Side-chain changes in a minibinder against a Pseudomonas histidine kinase

The target was a Pseudomonas histidine kinase, possibly just one domain of it. The site was a helix and its adjoining loop, with greasy side chains bordered by acidic ones.

Target sequence: MLNGHEWQQLHAAFLSNSQTLMCRADECLSHLELISDDRDAMECLLSTLQHLAREAHTHGIATVCGFARQLHDLLDSATAARQLPPKALPALKRCFVLMSWQLELIDPRSGSLTLDESEERDLLNAFACQCGLGARKENRGITPSWQVNPEQCDVPLT

Starting binder, 63 residues: SDFIERIERVYERQVRRGELAEAREFLDFLERSIVRPSGSGPETRADIRELIERLIEELEERA

Predicted complex (target, then binder):
């Protein structure tokens, strides 16, 4: 078990690495805004989310790990459509904005995050809805663990 | 506290960049997220609420 000083050193590296990953994500999102079917930008976002989830897992930041993994899986599923629907990109951007705020607000000494987690669930549902991934009529009885309840896509966010 | 300092840092950066709408969205997010208890200490919650209200007032004075 690490002492508090060594733990803080490990978390500082995570925060630095995650900041770099978020900058990369922002660049990829900017490319998608200009070129909506930019496959390289989509693959970059997927790789970035996977890397961030791995970093968060290694450092015990469960909230960020879970958010990044779910967003990765949704985006991966959405890439089968070759390009994002027009309203999906703003919804995706809002997910990354929330993730950026979470990373800014993590206590670098303890890794604690003192925020209500319902917002990330709501934003993930909104993104999935814009991508048609929560279209429950197409699910033939196979539902991935991350997939949003199809009825929730028809319910407005409150 | 350290959490208050981080909130101020994000807010001030957004204001410095002229991102006032984004700054308001950030404060609204905090209001929703912290007012609904998620594990904060009692002292921290009251202090954070007061900070958020003050920053919202400052932002509205700029409009």
């Amino acid at each position: 078990m690490l002492n508090g000083h060594e733990w803080q050193q490990l978390h500082a590296a995570f925060l630095s690495n995650s900041q770099t990953l978020m900058c990369r994500a922002d660049e990829c999102l900017s490319h998608l805004e200009l070129i909506s079917d930019d496959r390289d930008a989509m693959e970059c976002l997927l790789s970035t989310l996977q890397h961030l989830a791995r970093e968060a897992h290694t450092h015990g930041i469960a909230t960020v790990c879970g958010f990044a993994r779910q967003l990765h899986d949704l985006l991966d599923s959405a890439t089968a459509a070759r390009q994002l629907p027009p309203k999906a990109l703003p919804a995706l951007k809002r997910c990354f904005v929330l993730m950026s705020w979470q990373l800014e607000l993590i206590d670098p000494r303890s890794g604690s995050l003192t925020l209500d987690e319902s917002e990330e669930r709501d934003l993930l549902n909104a993104f999935a809805c814009q991508c048609g991934l929560g279209a429950r009529k197409e699910n033939r009885g196979i539902t991935p663990s991350w997939q949003v309840n199809p009825e929730q896509c028809d319910v407005p966010l409150t | 506290s350290d959490f208050i300092e981080r909130i101020e840092r994000v807010y001030e950066r957004q204001v410095r960049r002229g991102e006032l709408a984004e700054a308001r969205e950030f404060l609204d997010f905090l209001e929703r997220s912290i007012v609904r208890p998620s594990g904060s200490g009692p002292e921290t919650r009251a202090d954070i609420r007061e900070l958020i209200e003050r920053l919202i007032e400052e932002l509205e004075e700029r409009a």

All structures and binding effects here were evaluated by computer, and none was measured.

At the start, the binder's first helix laid F3 on target L105, R6 along E104, L105 and P108, and V10 and R13 against E104. From the second helix, F26 and F29 covered target W101, F29, S33 and I34 met L115, and R32 paired with E119. Each step altered the current lead, initially this design.

Step 1, R32Y, was predicted to be harmful. The second-helix arginine had formed a salt bridge with target E119, which neutral tyrosine cannot do. The ring settled on target W146 instead, the pose shifted, and binder R6 lost its hydrogen bond to the E104 backbone. The new aromatic packing apparently did not cover those losses.

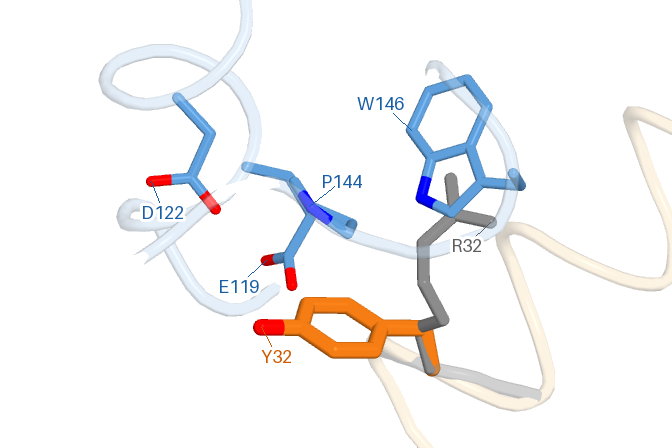
R32Y near target E119 and W146, with the old binder laid onto the new pose (old side chain gray, new orange, target blue). The close-ups each come from a single predicted structure, whose polar contacts are dashed; the text counts only contacts that most of the models share.

In step 2, Q14E+E25Q+R32E was predicted to be harmful. Binder position 14 still only grazed target W101, and Q25 gained a hydrogen bond to target R94. However, E32 gave up the E119 salt bridge and found no stable partner. Putting an acid near an acid was the likeliest problem, consistent with step 1.

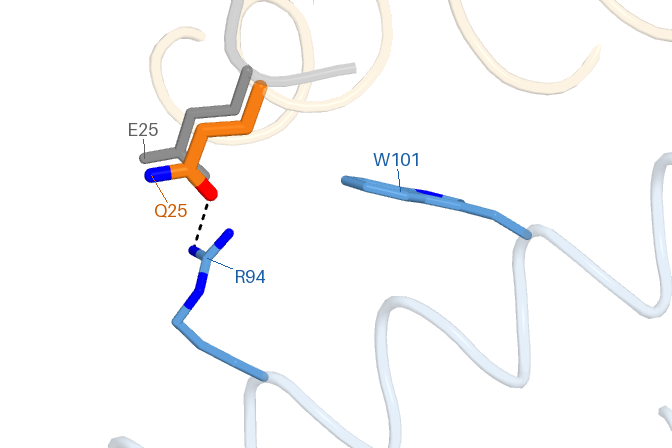
E25Q with target R94 and W101.

Step 3 combined F26L+F29E+R36M, and the predicted effect was very harmful. No reliable pose emerged. Both second-helix rings had rested on target W101, with F29 also reaching L98, L115 and E119, while R36 had skimmed D116 and S118. Shrinking one ring and replacing the other with a charge probably undermined the hydrophobic center.

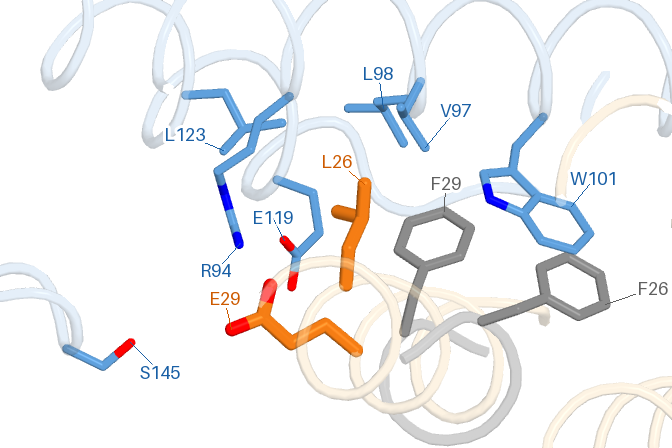
F29E and F26L with target residues including L98, W101 and E119.

F3M+F26M+S33V, step 4, was likewise predicted to be very harmful and gave no trustworthy pose. The original residues had packed on target L105, W101 and L115, respectively. Flexible methionine may be a poor substitute for a flat ring, though the branched valine could also have contributed.

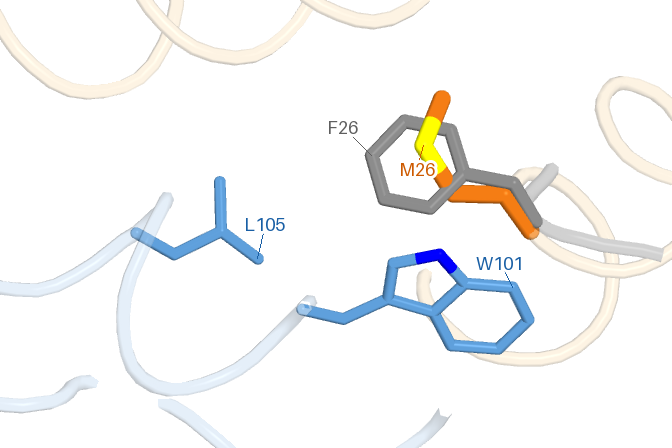
F26M with target W101 and L105, the variant laid onto the earlier pose.

For step 5, F3L+R9L+F26L, the prediction was harmful, again with the pose uncertain. Binder R9 had made no lasting contact, so suspicion fell on the rings lost from target L105 and W101. Leucine kept the greasy character, which suggested that size and shape mattered too.

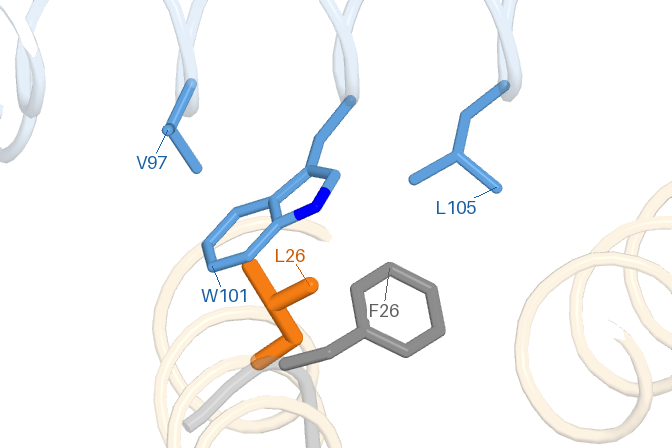
F26L with target V97, W101 and L105, the variant laid onto the earlier pose.

Step 6, I7V+S38D+S40I, was predicted to be harmless, with no clear gain. First-helix position 7 brushed target L105 either way, and the binder's loop positions lost only faint contacts around T114 and D116. Binder R6 moved its hydrogen bond from the E104 backbone to that of L105. The starting design remained the current lead.

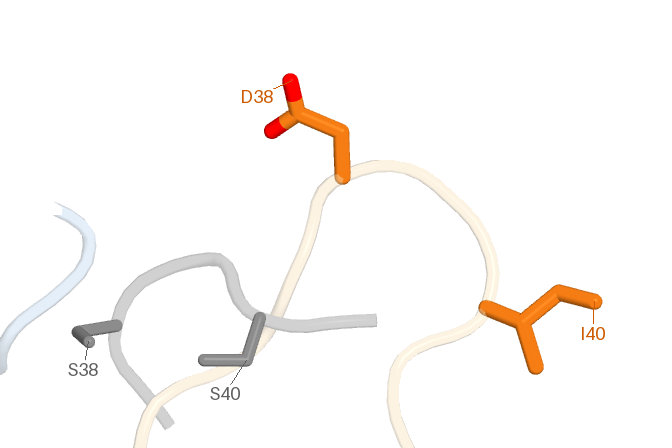
S38D and S40I, the old binder laid onto the new pose, with no target residue close enough to draw.

In step 7, F29Y+S38G+S40I was predicted to be helpful. Y29 kept the old ring's packing on target L98, W101, L115 and E119, adding a hydroxyl that might suit this partly polar patch. In the binder's loop, G38 made no steady contact, but I40 now leaned on target T114. Binder F3 also reached L115, and F26 reached L105. The credit could not be divided, and all three changes entered the current lead.

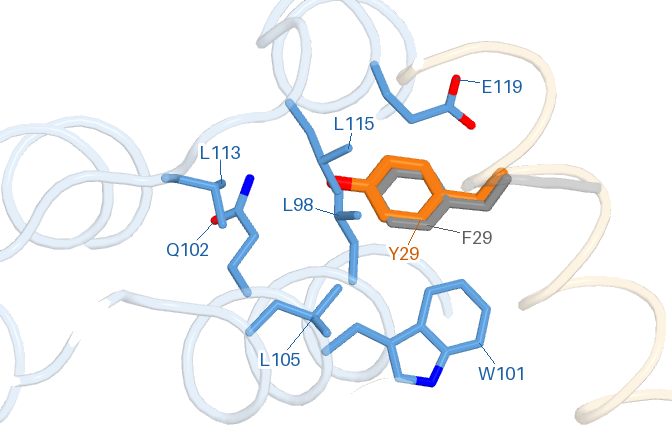
F29Y among target residues including L98, W101, L115 and E119.

Step 8 was P37S alone, predicted to be helpful. The loop proline had no consistent contact, whereas serine packed on target L115 and hydrogen-bonded to the D116 backbone. Serine can donate hydrogen bonds and allows more backbone freedom than proline, which plausibly let the two loops meet. It was carried forward.

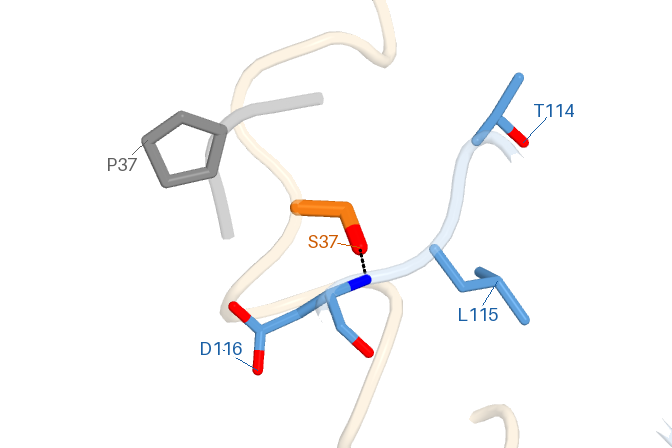
P37S with target T114, L115 and D116.

L30I, in step 9, came out harmless in the prediction. Both isomers sat on the second helix at the fringe of target L105 and L115, so moving the branch point seemed to matter little. The current lead kept leucine.

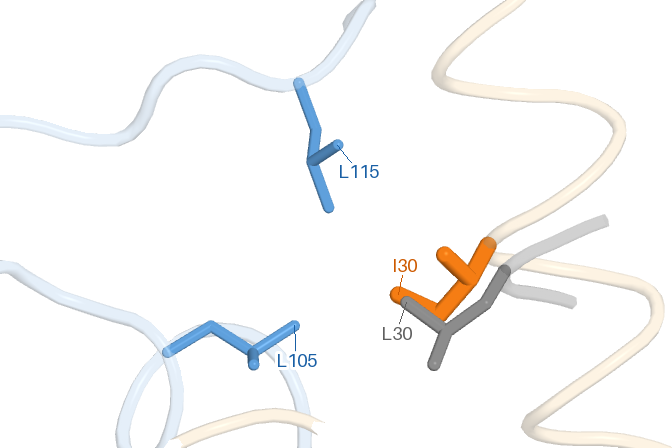
L30I with target L105 and L115.

Step 10, E22L+S33A+E43A, was predicted to be helpful. On the second helix, E22 had only skirted target V97 and W101, while leucine packed against W101, whose broad ring suits a nonpolar neighbor. A33 touched target L115 more lightly than serine had, and third-helix position 43 stayed out of contact. L22 was the most plausible contributor, although alanine also favors helices. This became the current lead.

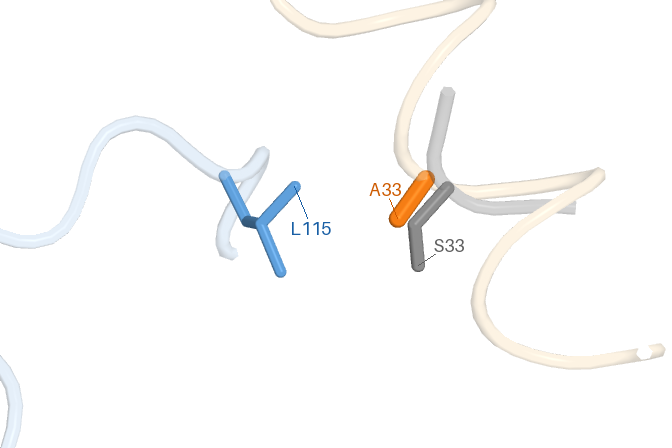
S33A with target L115.

The prediction for step 11, I7V+L22D+G39K, was harmful. V7 still just brushed target L105, loop residue K39 gained packing on T114, and binder A33 made a backbone hydrogen bond with D116. But the short, charged D22 hardly reached target W101, and the hydrogen bonds from binder Q14 to W101 and S37 to D116 disappeared. With I7V tolerated in step 6, L22D looked the stronger suspect.

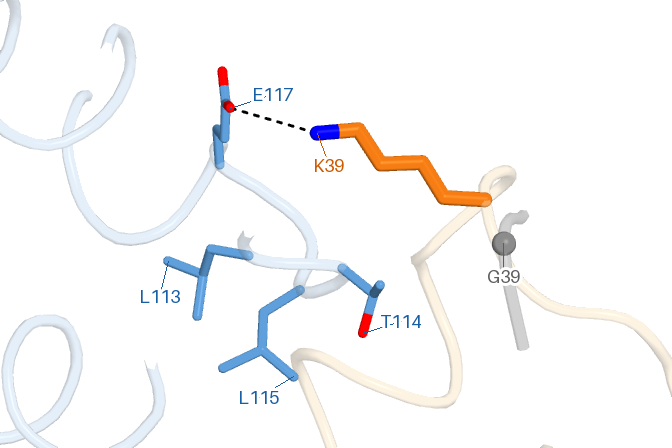
G39K with target L113, T114, L115 and E117.

Step 12 brought F3L+L22D+E25L, also predicted to be harmful. L3 held target L105 but no longer spanned to L115, and D22 again gave up the packing on W101. L25 was too peripheral to replace it, and binder R36 lost a salt bridge to target E119. Thinner hydrophobic coverage from both helices could explain the result.

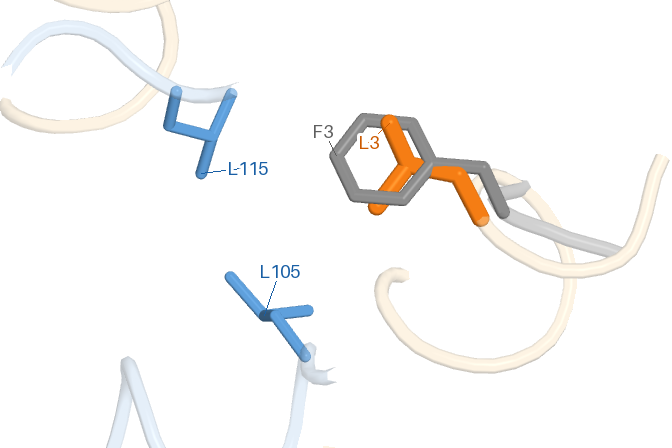
F3L with target L105 and L115.

V10I+L22A+E25Q was predicted to be very harmful in step 13. The larger I10 added target L105 to its E104 contact, and position 25 stayed marginal. A22 fell short of packing on target W101, and binder Q14 lost its hydrogen bond there. Uncovering W101 was again a likely cost, but the contacts did not explain why the drop was so large.

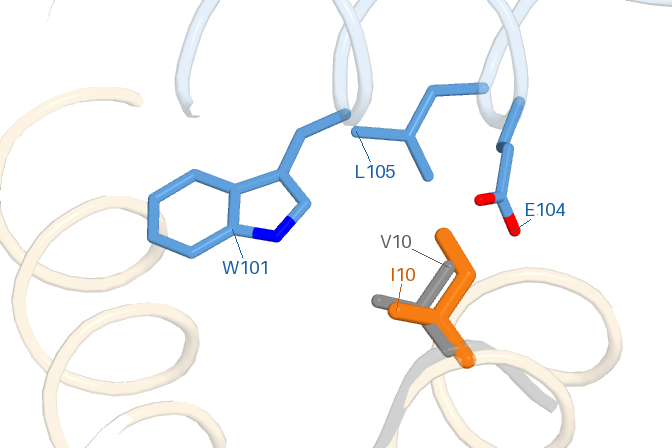
V10I with target W101, E104 and L105.

In step 14, F3Y+F26M+I40L was predicted to be very harmful. Y3 kept target L105 but lost L115, and loop position 40 remained barely involved. M26 left target W101 and L105 for R94, V97 and L98 as the pose shifted. Binder R6 slid back to E104, and R13 lost its salt bridge there. The two phenylalanines may have been fixing the binder's placement.

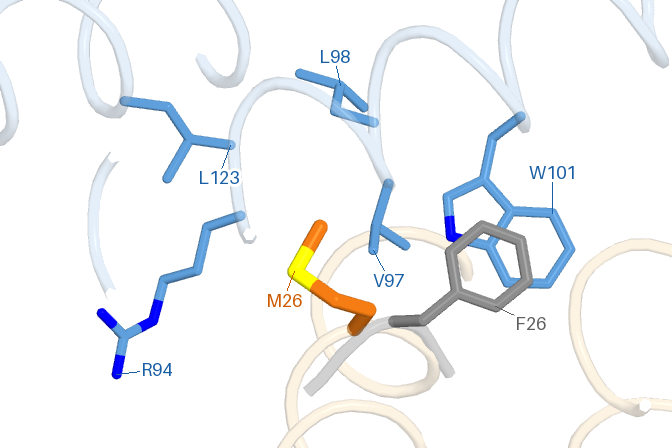
F26M with target residues including V97, L98 and W101, the old binder laid onto the new pose.

Step 15, F3N+Y29F+A33I, was very harmful by prediction. Small, polar N3 abandoned target L105 and L115, and F29 lost L115. Bulky I33 packed on target L113 and L115, perhaps displacing binder S37, which lost its hold on L115 and D116. New salt bridges from binder R6 to target D107 and E25 to R94 evidently did not compensate.

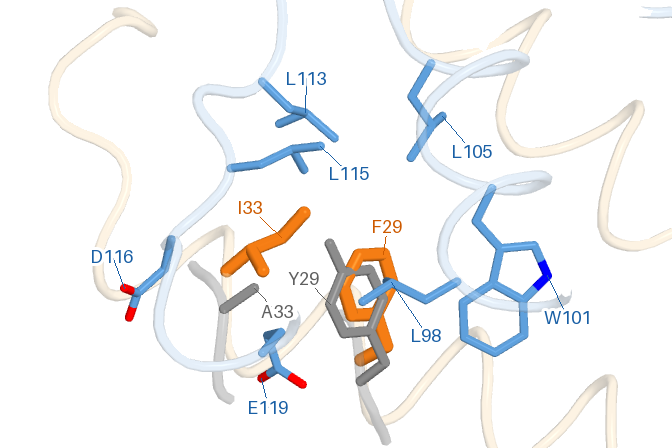
Y29F and A33I with target residues including W101, L113, L115 and D116.

Step 16 changed the first helix with R6K+I7N+R13N and was predicted to be very harmful. R6 had lain along target L105 through P108, bonding to the L105 backbone. Lysine, lacking the broad guanidinium group, kept only L105 packing and bonded to the E104 backbone. N7 stayed marginal, neutral N13 lost the salt bridge with target E104, and binder S37 came off L115. The lost arginines were the probable cause.

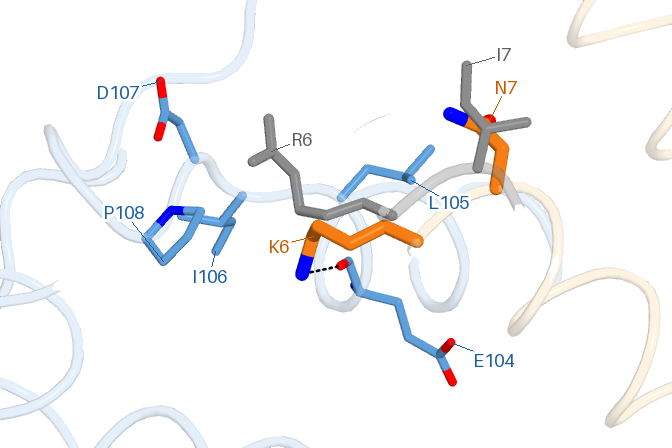
R6K and I7N with target E104 through P108.

The best design was the one from step 10, carrying E22L+F29Y+S33A+P37S+S38G+S40I+E43A. It was predicted to bind far better than the start, with a confidently modelled interface.

Final binder: SDFIERIERVYERQVRRGELALAREFLDYLERAIVRSGGIGPATRADIRELIERLIEELEERA

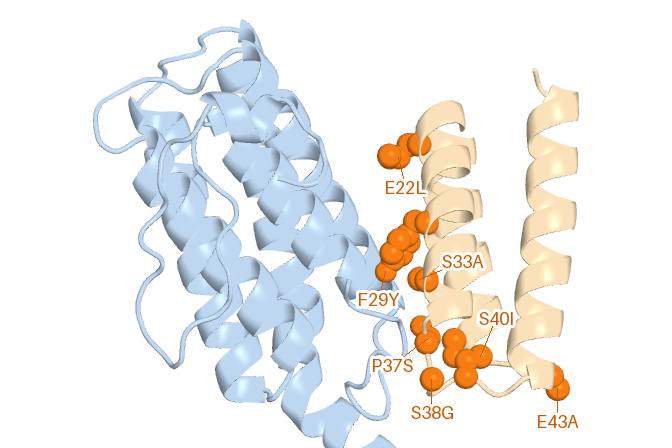
The final complex, target pale blue and binder pale orange, with side chains that differ from the start as orange spheres.

Overall, the predictions favored a hydrophobic center over target W101, L105 and L115, supplied by phenylalanines at binder positions 3 and 26, an aromatic ring at 29 (tyrosine in the best design) and leucine at 22. Around it they favored arginines: R6 along target L105 through P108, R13 against E104, and R32 against E119, with R36 also pairing with D116 and E119. In the binder's loop they preferred serine to proline at 37, where it reached the target's D116 backbone.

Variants fared worse in the predictions when they replaced the phenylalanines at 3 or 26, put an acid at 29 or 32, shortened L22, added bulk at 33, or removed those arginines. Most of that evidence came from combined changes, with only R32Y, P37S and L30I tested alone. New contacts at the edges did not rescue designs that gave up central packing or established salt bridges.